The starting design is a 124-residue nanobody set against a fibronectin type-III domain of mouse receptor-type tyrosine-protein phosphatase F. Residues are numbered sequentially along each chain, with no antibody numbering scheme.

Target: FAKNFRVAAAMKTSVLLSWEVPDSYKSAVPFKILYNGQSVEVDGHSMRKLIADLQPNTEYSFVLMNRGSSAGGLQHLVSIRTAPD

Starting nanobody: QVQLVESGGGLVQPGGSLRLSCAASGFTSSNALMGWFRQDPGKEREFVAALVLRNGFTAYADSVKGRFTISRDNAKNTLYLQMNNPKPEDTAVYYCARVEFPRGSSGDLGEYYWGQGTQVTVSS

This is the structural model for those sequences.
Amino acid sequence: FAKNFRVAAAMKTSVLLSWEVPDSYKSAVPFKILYNGQSVEVDGHSMRKLIADLQPNTEYSFVLMNRGSSAGGLQHLVSIRTAPD
Amino acid sequence: QVQLVESGGGLVQPGGSLRLSCAASGFTSSNALMGWFRQDPGKEREFVAALVLRNGFTAYADSVKGRFTISRDNAKNTLYLQMNNPKPEDTAVYYCARVEFPRGSSGDLGEYYWGQGTQVTVSS
């Protein structure tokens, strides 16, 4: 499973998300990040993703979803406010 | 004692509509999300939709976007899935899930609670 899902940087119109994937946990199945009515796929070995085209000074919630063989792919939730304009 | 109880499943024709309900009880945290998953026999559970309880943000699987709508009634502590224009491939057992994050956004894994599931069958 991915661990330590967090905001690594919060800017005016973007957020850099970061997480850790243990070496023993190999999957070809991509992760998804859910936010603001959208989802984006991220390669299953990736440990960061830049989310762009956000509004300044706005709260967002991001959910990391792992599509493993186990039930319940929704694993992590973080919330952050983008920087002021 | 925490509990999730789904209802509203059944047989529906393509092009019709069906609304699933999930009554939640015993939960004390608002730092949570709720969602719907579905499962065919012999396959893994598939994400359908989620709603973040704090701010009402929603997300959908691509296969249901524009057809299904997740919503809630805070007064009744109930989550809904409105299924419009269902297709035969939407046939599955639908599960309500609640994921609580007791330590907030610190990166801890959420704690999952599952309902028993409700069967939806879309006739062709």

The nanobody's CDR2 lies across the target strands carrying L34 and S61, with a salt bridge from its R54 to the target's E59. CDR3 runs along target residues G72 to L77, while CDR1 and the framework help surround the target's L74. All structures and outcomes here come from computer prediction, and real binding may differ.

## Design 1: F101L and Y112D

The F101L and Y112D variant is predicted to be far less able to bind than the starting design, which remains the current lead. In that lead, CDR3's F101 rests against the target's Q75, H76 and L77, while Y112 covers target residues G72 and L74 and hydrogen-bonds to their backbone. The variant has no reliable pose. Putting a charge beside a leucine could be costly, but either substitution may be responsible.

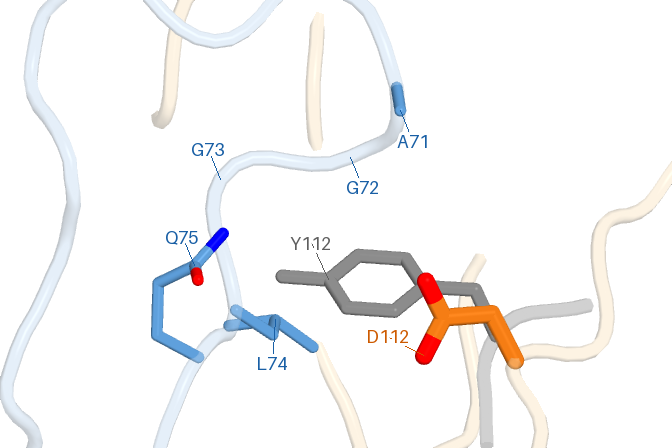
Y112D near the target's G72 and L74, with the old side chain gray, the new one orange and target residues blue. Here and below, any dashes link polar atoms that lie close in one sampled model; only those that persist from model to model count as bonds in the text.

## Design 2: A50S and F101V

With A50S and F101V, predicted affinity is far lower than the current lead's. CDR2's A50 only grazes the target's L74, and serine adds polarity near that greasy side chain. Valine at 101 has much less reach than phenylalanine. The model cannot place this variant with confidence, so the cause stays open.

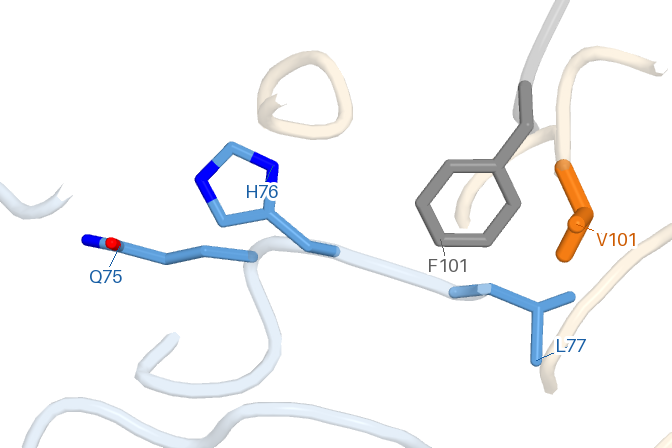
F101V beside the target's Q75, H76 and L77, with the variant laid onto the earlier design's pose.

## Design 3: N55D

The N55D variant shows poorer predicted binding. CDR2's N55 hydrogen-bonds to the target's S61, close to the acidic E59. Aspartate keeps the shape but cannot donate a side-chain hydrogen bond, and its charge may repel that glutamate. This is inference, as no dependable pose emerges, but the loss belongs to this one substitution.

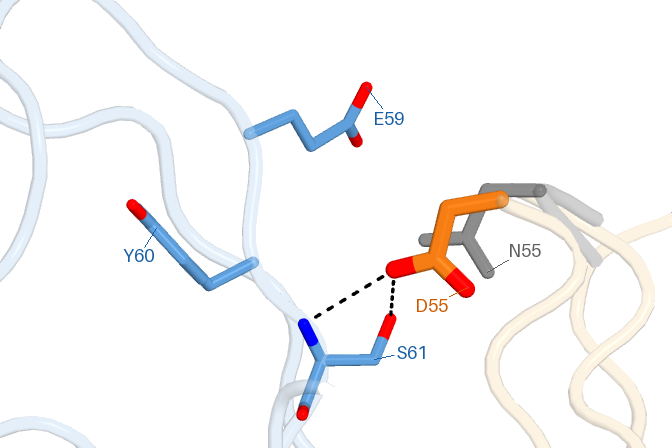
N55D next to the target's E59, Y60 and S61.

## Design 4: A50R and S106T

Modelled binding after A50R and S106T is much weaker, with no trustworthy pose. The nanobody's A50 and S106 make only glancing contact with the target's L74 and N4, respectively. Threonine adds just a methyl group to CDR3, whereas arginine brings a long, charged chain toward a hydrophobic patch. That makes A50R the likelier culprit, though it is not tested alone.

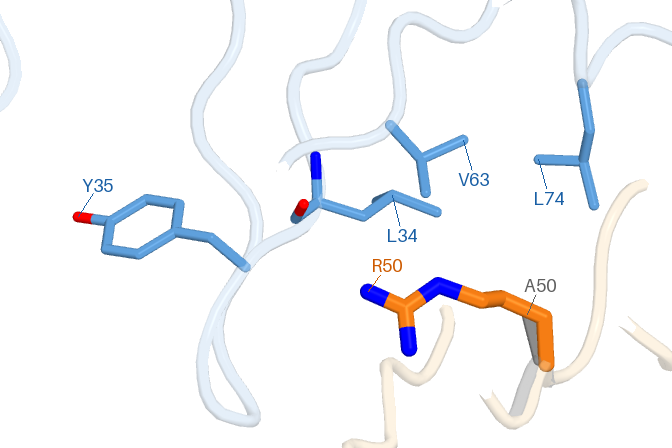
A50R among the target's L34, Y35, V63 and L74, with the variant laid onto the earlier design's pose.

## Design 5: N31Y and L109Y

N31Y and L109Y are expected to leave the nanobody about as able to bind, so the lead stands. In CDR1, Y31 packs against the target's L77 and hydrogen-bonds to its backbone, where asparagine hardly reached. In CDR3, Y109 gives up leucine's packing on the target's Q75 and only skims Q75 and H76. The changes may cancel, or neither may matter much.

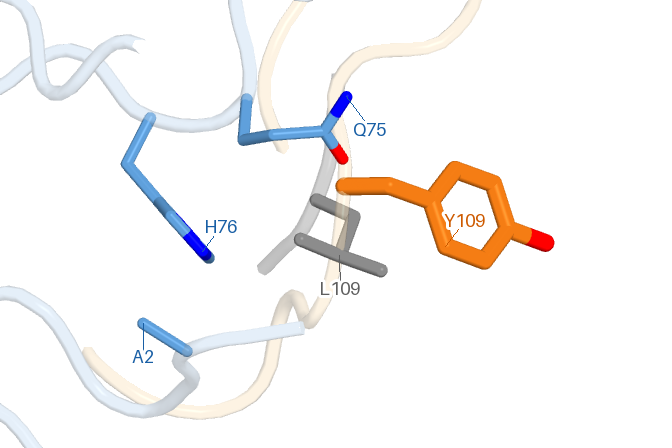
L109Y near the target's A2, Q75 and H76.

## Design 6: F57Y and F101L

The F57Y and F101L variant's computed affinity is lower than the current lead's. CDR2's F57 sits against the target's N36 and Y60, where tyrosine would need room for an extra hydroxyl. F101L again removes the ring beside the target's Q75 to L77. Without a credible pose, the two effects cannot be separated.

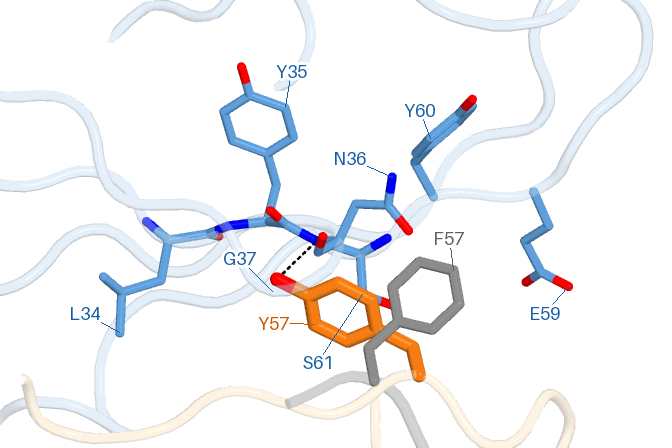
F57Y with the target's L34 to G37 and E59 to S61.

## Design 7: F57I and L109G

F57I with L109G shows essentially unchanged binding in the model, and the lead stays. Isoleucine keeps the contact with the target's Y60 and trades N36 for S61, while G109 merely brushes the target's Q75 and H76. The framework also gains contacts: F37 meets the target's A71, and F47 forms a backbone hydrogen bond with the target's S69. These may offset any lost packing.

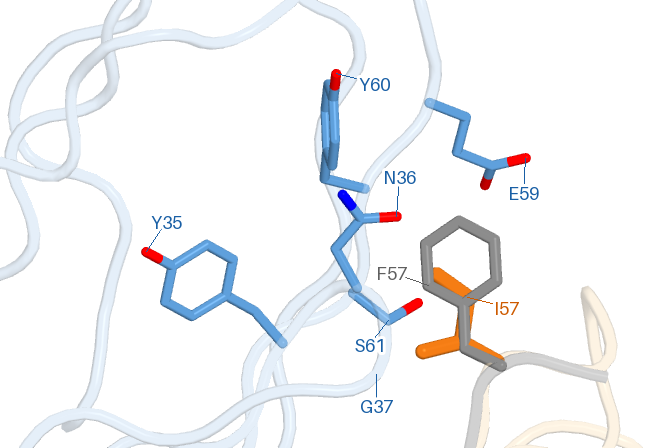
F57I near the target's N36, Y60 and S61.

## Design 8: D108I and Y112D

Predicted binding after D108I and Y112D is far weaker, and the pose is unresolved. CDR3's D108 has only slight contact with the target's Q75 and H76, whereas Y112 both packs and hydrogen-bonds at the target's G72 and L74. Both designs containing Y112D fall sharply, which suggests that aspartate suits this spot badly, although each carries a second substitution.

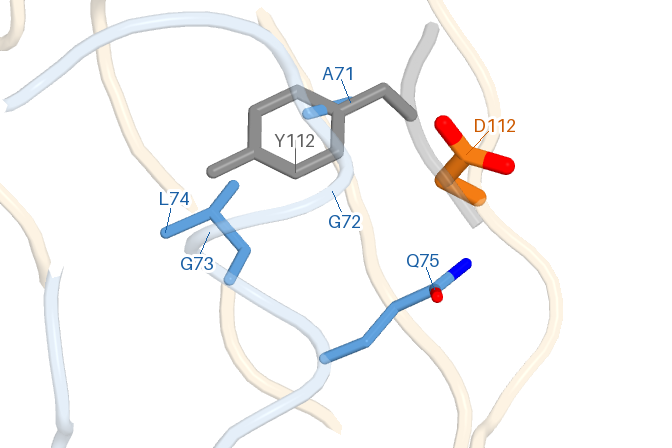
Y112D beside the target's A71 to Q75.

## Design 9: F57A

F57A is predicted to leave the nanobody roughly as able to bind as the current lead, which it does not replace. Alanine loses the ring's packing against the target's N36 and Y60, retaining only a faint touch on N36. Since this substitution comes alone, the ring appears dispensable despite its contacts.

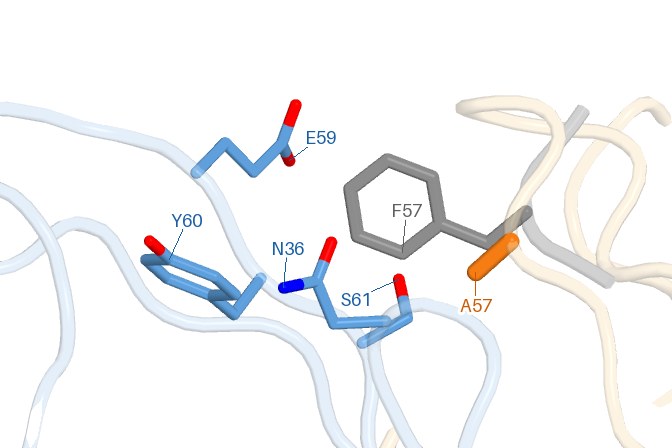
F57A near the target's N36, E59, Y60 and S61.

## Design 10: F101N and S106T

With F101N and S106T, expected affinity is about the same, and the lead holds. N101 retains only a light touch on the target's L77, and T106 skims the target's F5 and L77. The nanobody's R54 gains a hydrogen bond to the target's S79, while F57 loses the target's N36 and G110 loses its backbone bond to the target's Q75.

Phenylalanine at 101 therefore seems not to be essential. The contacts do not explain why this pair is tolerated when the pairs containing L101 or V101 are not.

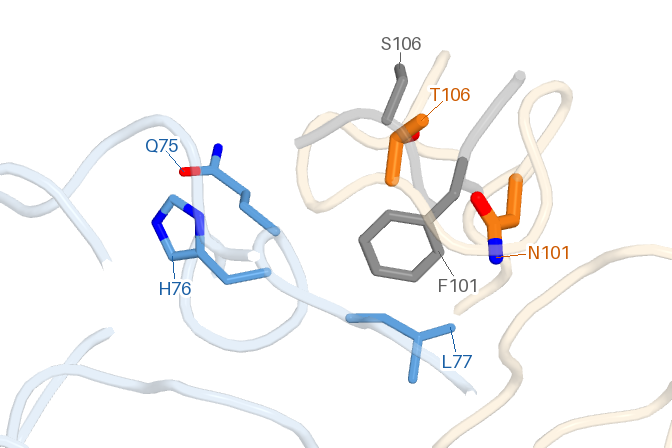
F101N and S106T with the target's Q75, H76 and L77.

## Design 11: L109T

The L109T variant shows much the same predicted binding, leaving the lead in place. Threonine only grazes the target's Q75 and H76, where leucine packed against Q75. With tyrosine and glycine also tolerated in paired designs, this CDR3 side chain probably contributes little.

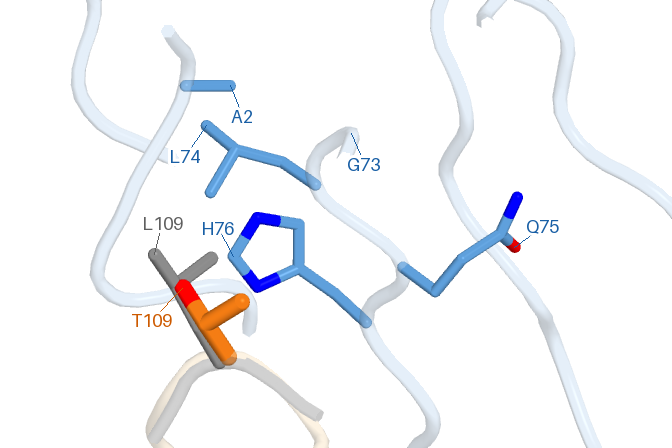
L109T near the target's A2 and G73 to H76.

## Design 12: L33Q and F57M

Computed binding after L33Q and F57M is weaker, with no convincing pose. CDR1's L33 nestles against the target's V63 and L74, a hydrophobic setting that offers glutamine's amide little. Because position 57 accepts even alanine, L33Q is the more plausible cause, though the pairing prevents certainty.

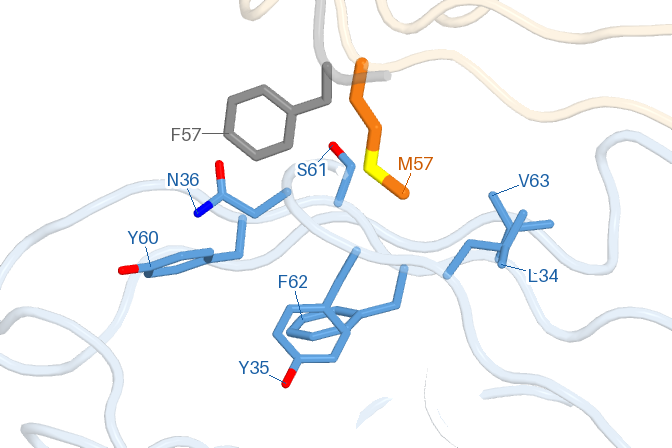
F57M among the target's L34 to N36 and Y60 to V63.

## Design 13: G110P

G110P is predicted to leave the nanobody better able to bind, and this design becomes the current lead. Glycine made a backbone hydrogen bond with the target's Q75. Proline, which has no backbone NH, packs its ring against Q75 instead and may also stiffen CDR3.

Elsewhere, framework residue E44 gains contact with the target's S70, while the nanobody's L33 and L109 lose their packing on the target's V63 and Q75, respectively.

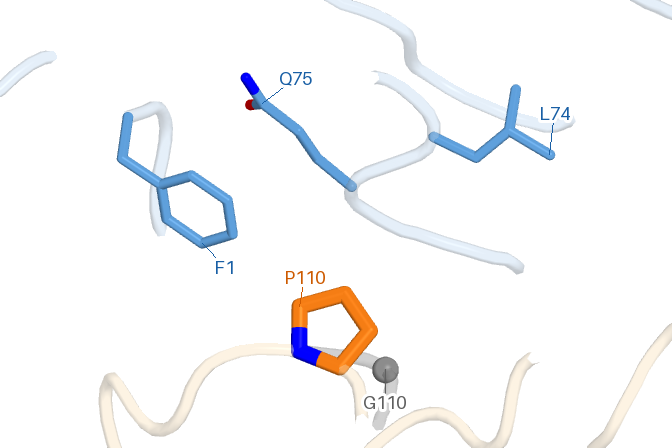
G110P beside the target's F1, L74 and Q75.

## Design 14: A32S and F57M

Adding A32S and F57M gives higher predicted affinity than the G110P lead, and both carry forward. CDR1's position 32 scarcely reaches the target's L77 before or after. At 57, phenylalanine lay against the target's E59, Y60 and S61 in that lead, while methionine contacts Y35, N36 and S61.

Its flexible chain may fit better across the two stretches of target, but a contribution from serine cannot be excluded. The result also adds to the suspicion on L33Q in design 12.

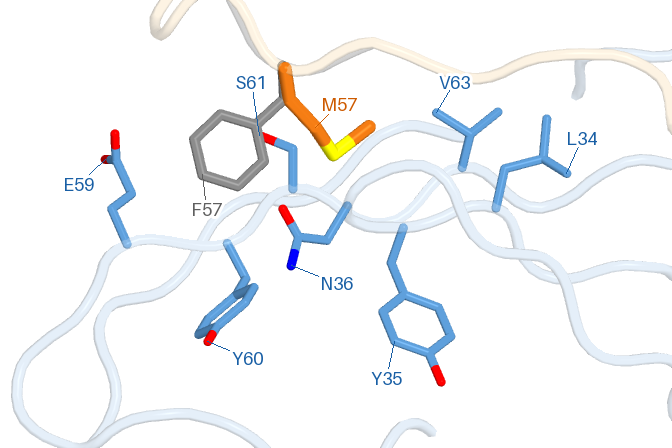
F57M between the target's L34 to N36 and E59 to S61.

## Design 15: A59L and Y112F

The A59L and Y112F variant shows better modelled binding and takes over as the current lead. In CDR2, leucine extends alanine's contact with the target's L34 to include Y35 and V63, plausibly filling a hydrophobic gap. F112 gives up tyrosine's packing on the target's G72 and its hydrogen bond to the L74 backbone, and rests against A71 and L74. The hydroxyl thus looks unnecessary, though neither substitution can claim the gain alone.

The nanobody's L33 also shifts from the target's L74 to L77, and its F47 loses contact with the target's M65 and L74.

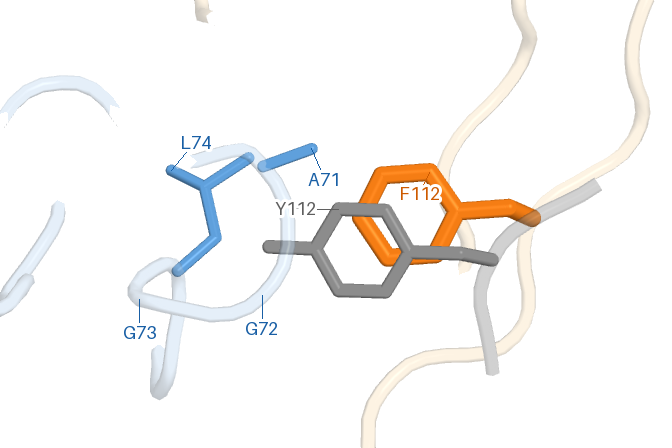
Y112F against the target's A71 to L74.

## Design 16: R103I and G107L

Predicted binding after R103I and G107L is about the same, so neither CDR3 substitution is kept. Position 103 has no consistent target contact as either residue. L107 reaches the target's K3, which glycine did not, but this added contact brings no evident benefit.

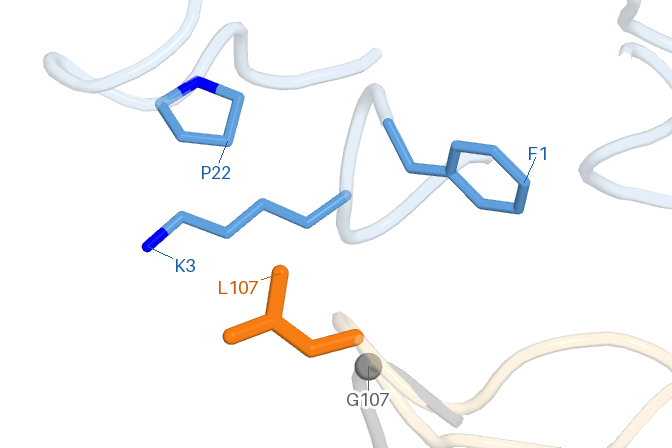
G107L near the target's F1, K3 and P22.

## The resulting nanobody

The best overall is design 15, carrying A32S, F57M, A59L, G110P and Y112F. It is predicted to bind far better than the starting design, with moderate confidence in the interface.

Final nanobody: QVQLVESGGGLVQPGGSLRLSCAASGFTSSNSLMGWFRQDPGKEREFVAALVLRNGMTLYADSVKGRFTISRDNAKNTLYLQMNNPKPEDTAVYYCARVEFPRGSSGDLPEFYWGQGTQVTVSS

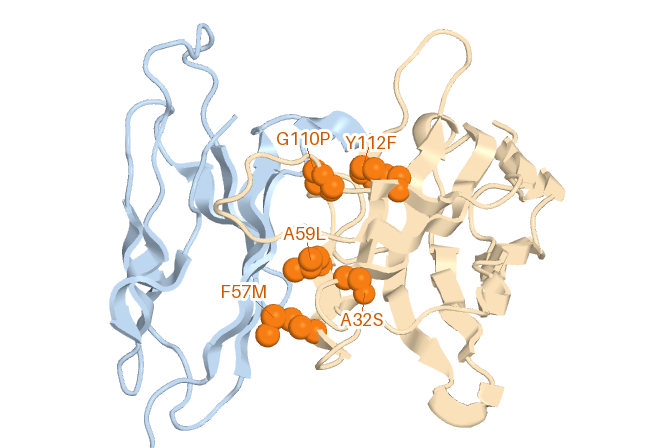
The final complex, with the target pale blue, the nanobody pale orange and side chains that differ from the start as orange spheres.

## What this target wants

The predictions favor hydrophobic coverage of two neighboring areas. Over the target's L34, Y35 and V63, the best design places L59, supported by L33, F47 and M57. Around the target's A71 and L74, it uses the aromatic rings of F37, F112 and W114. Proline at nanobody position 110, against the target's Q75, is the one gain traced to a single substitution.

Polar contacts complete the modelled interface. The nanobody's R54 pairs with the target's E59, and its neutral N55 hydrogen-bonds to E59 and S61. Backbone bonds join the nanobody's T58, F47 and R45 to the target's G37, S69 and A71, respectively.

On the nanobody, the predictions argue against aspartate at 55 and, from paired substitutions only, against aspartate at 112, glutamine at 33, and serine or arginine at 50. Position 109 is permissive and 57 needs no ring, while the mixed results at 101 make phenylalanine the cautious choice.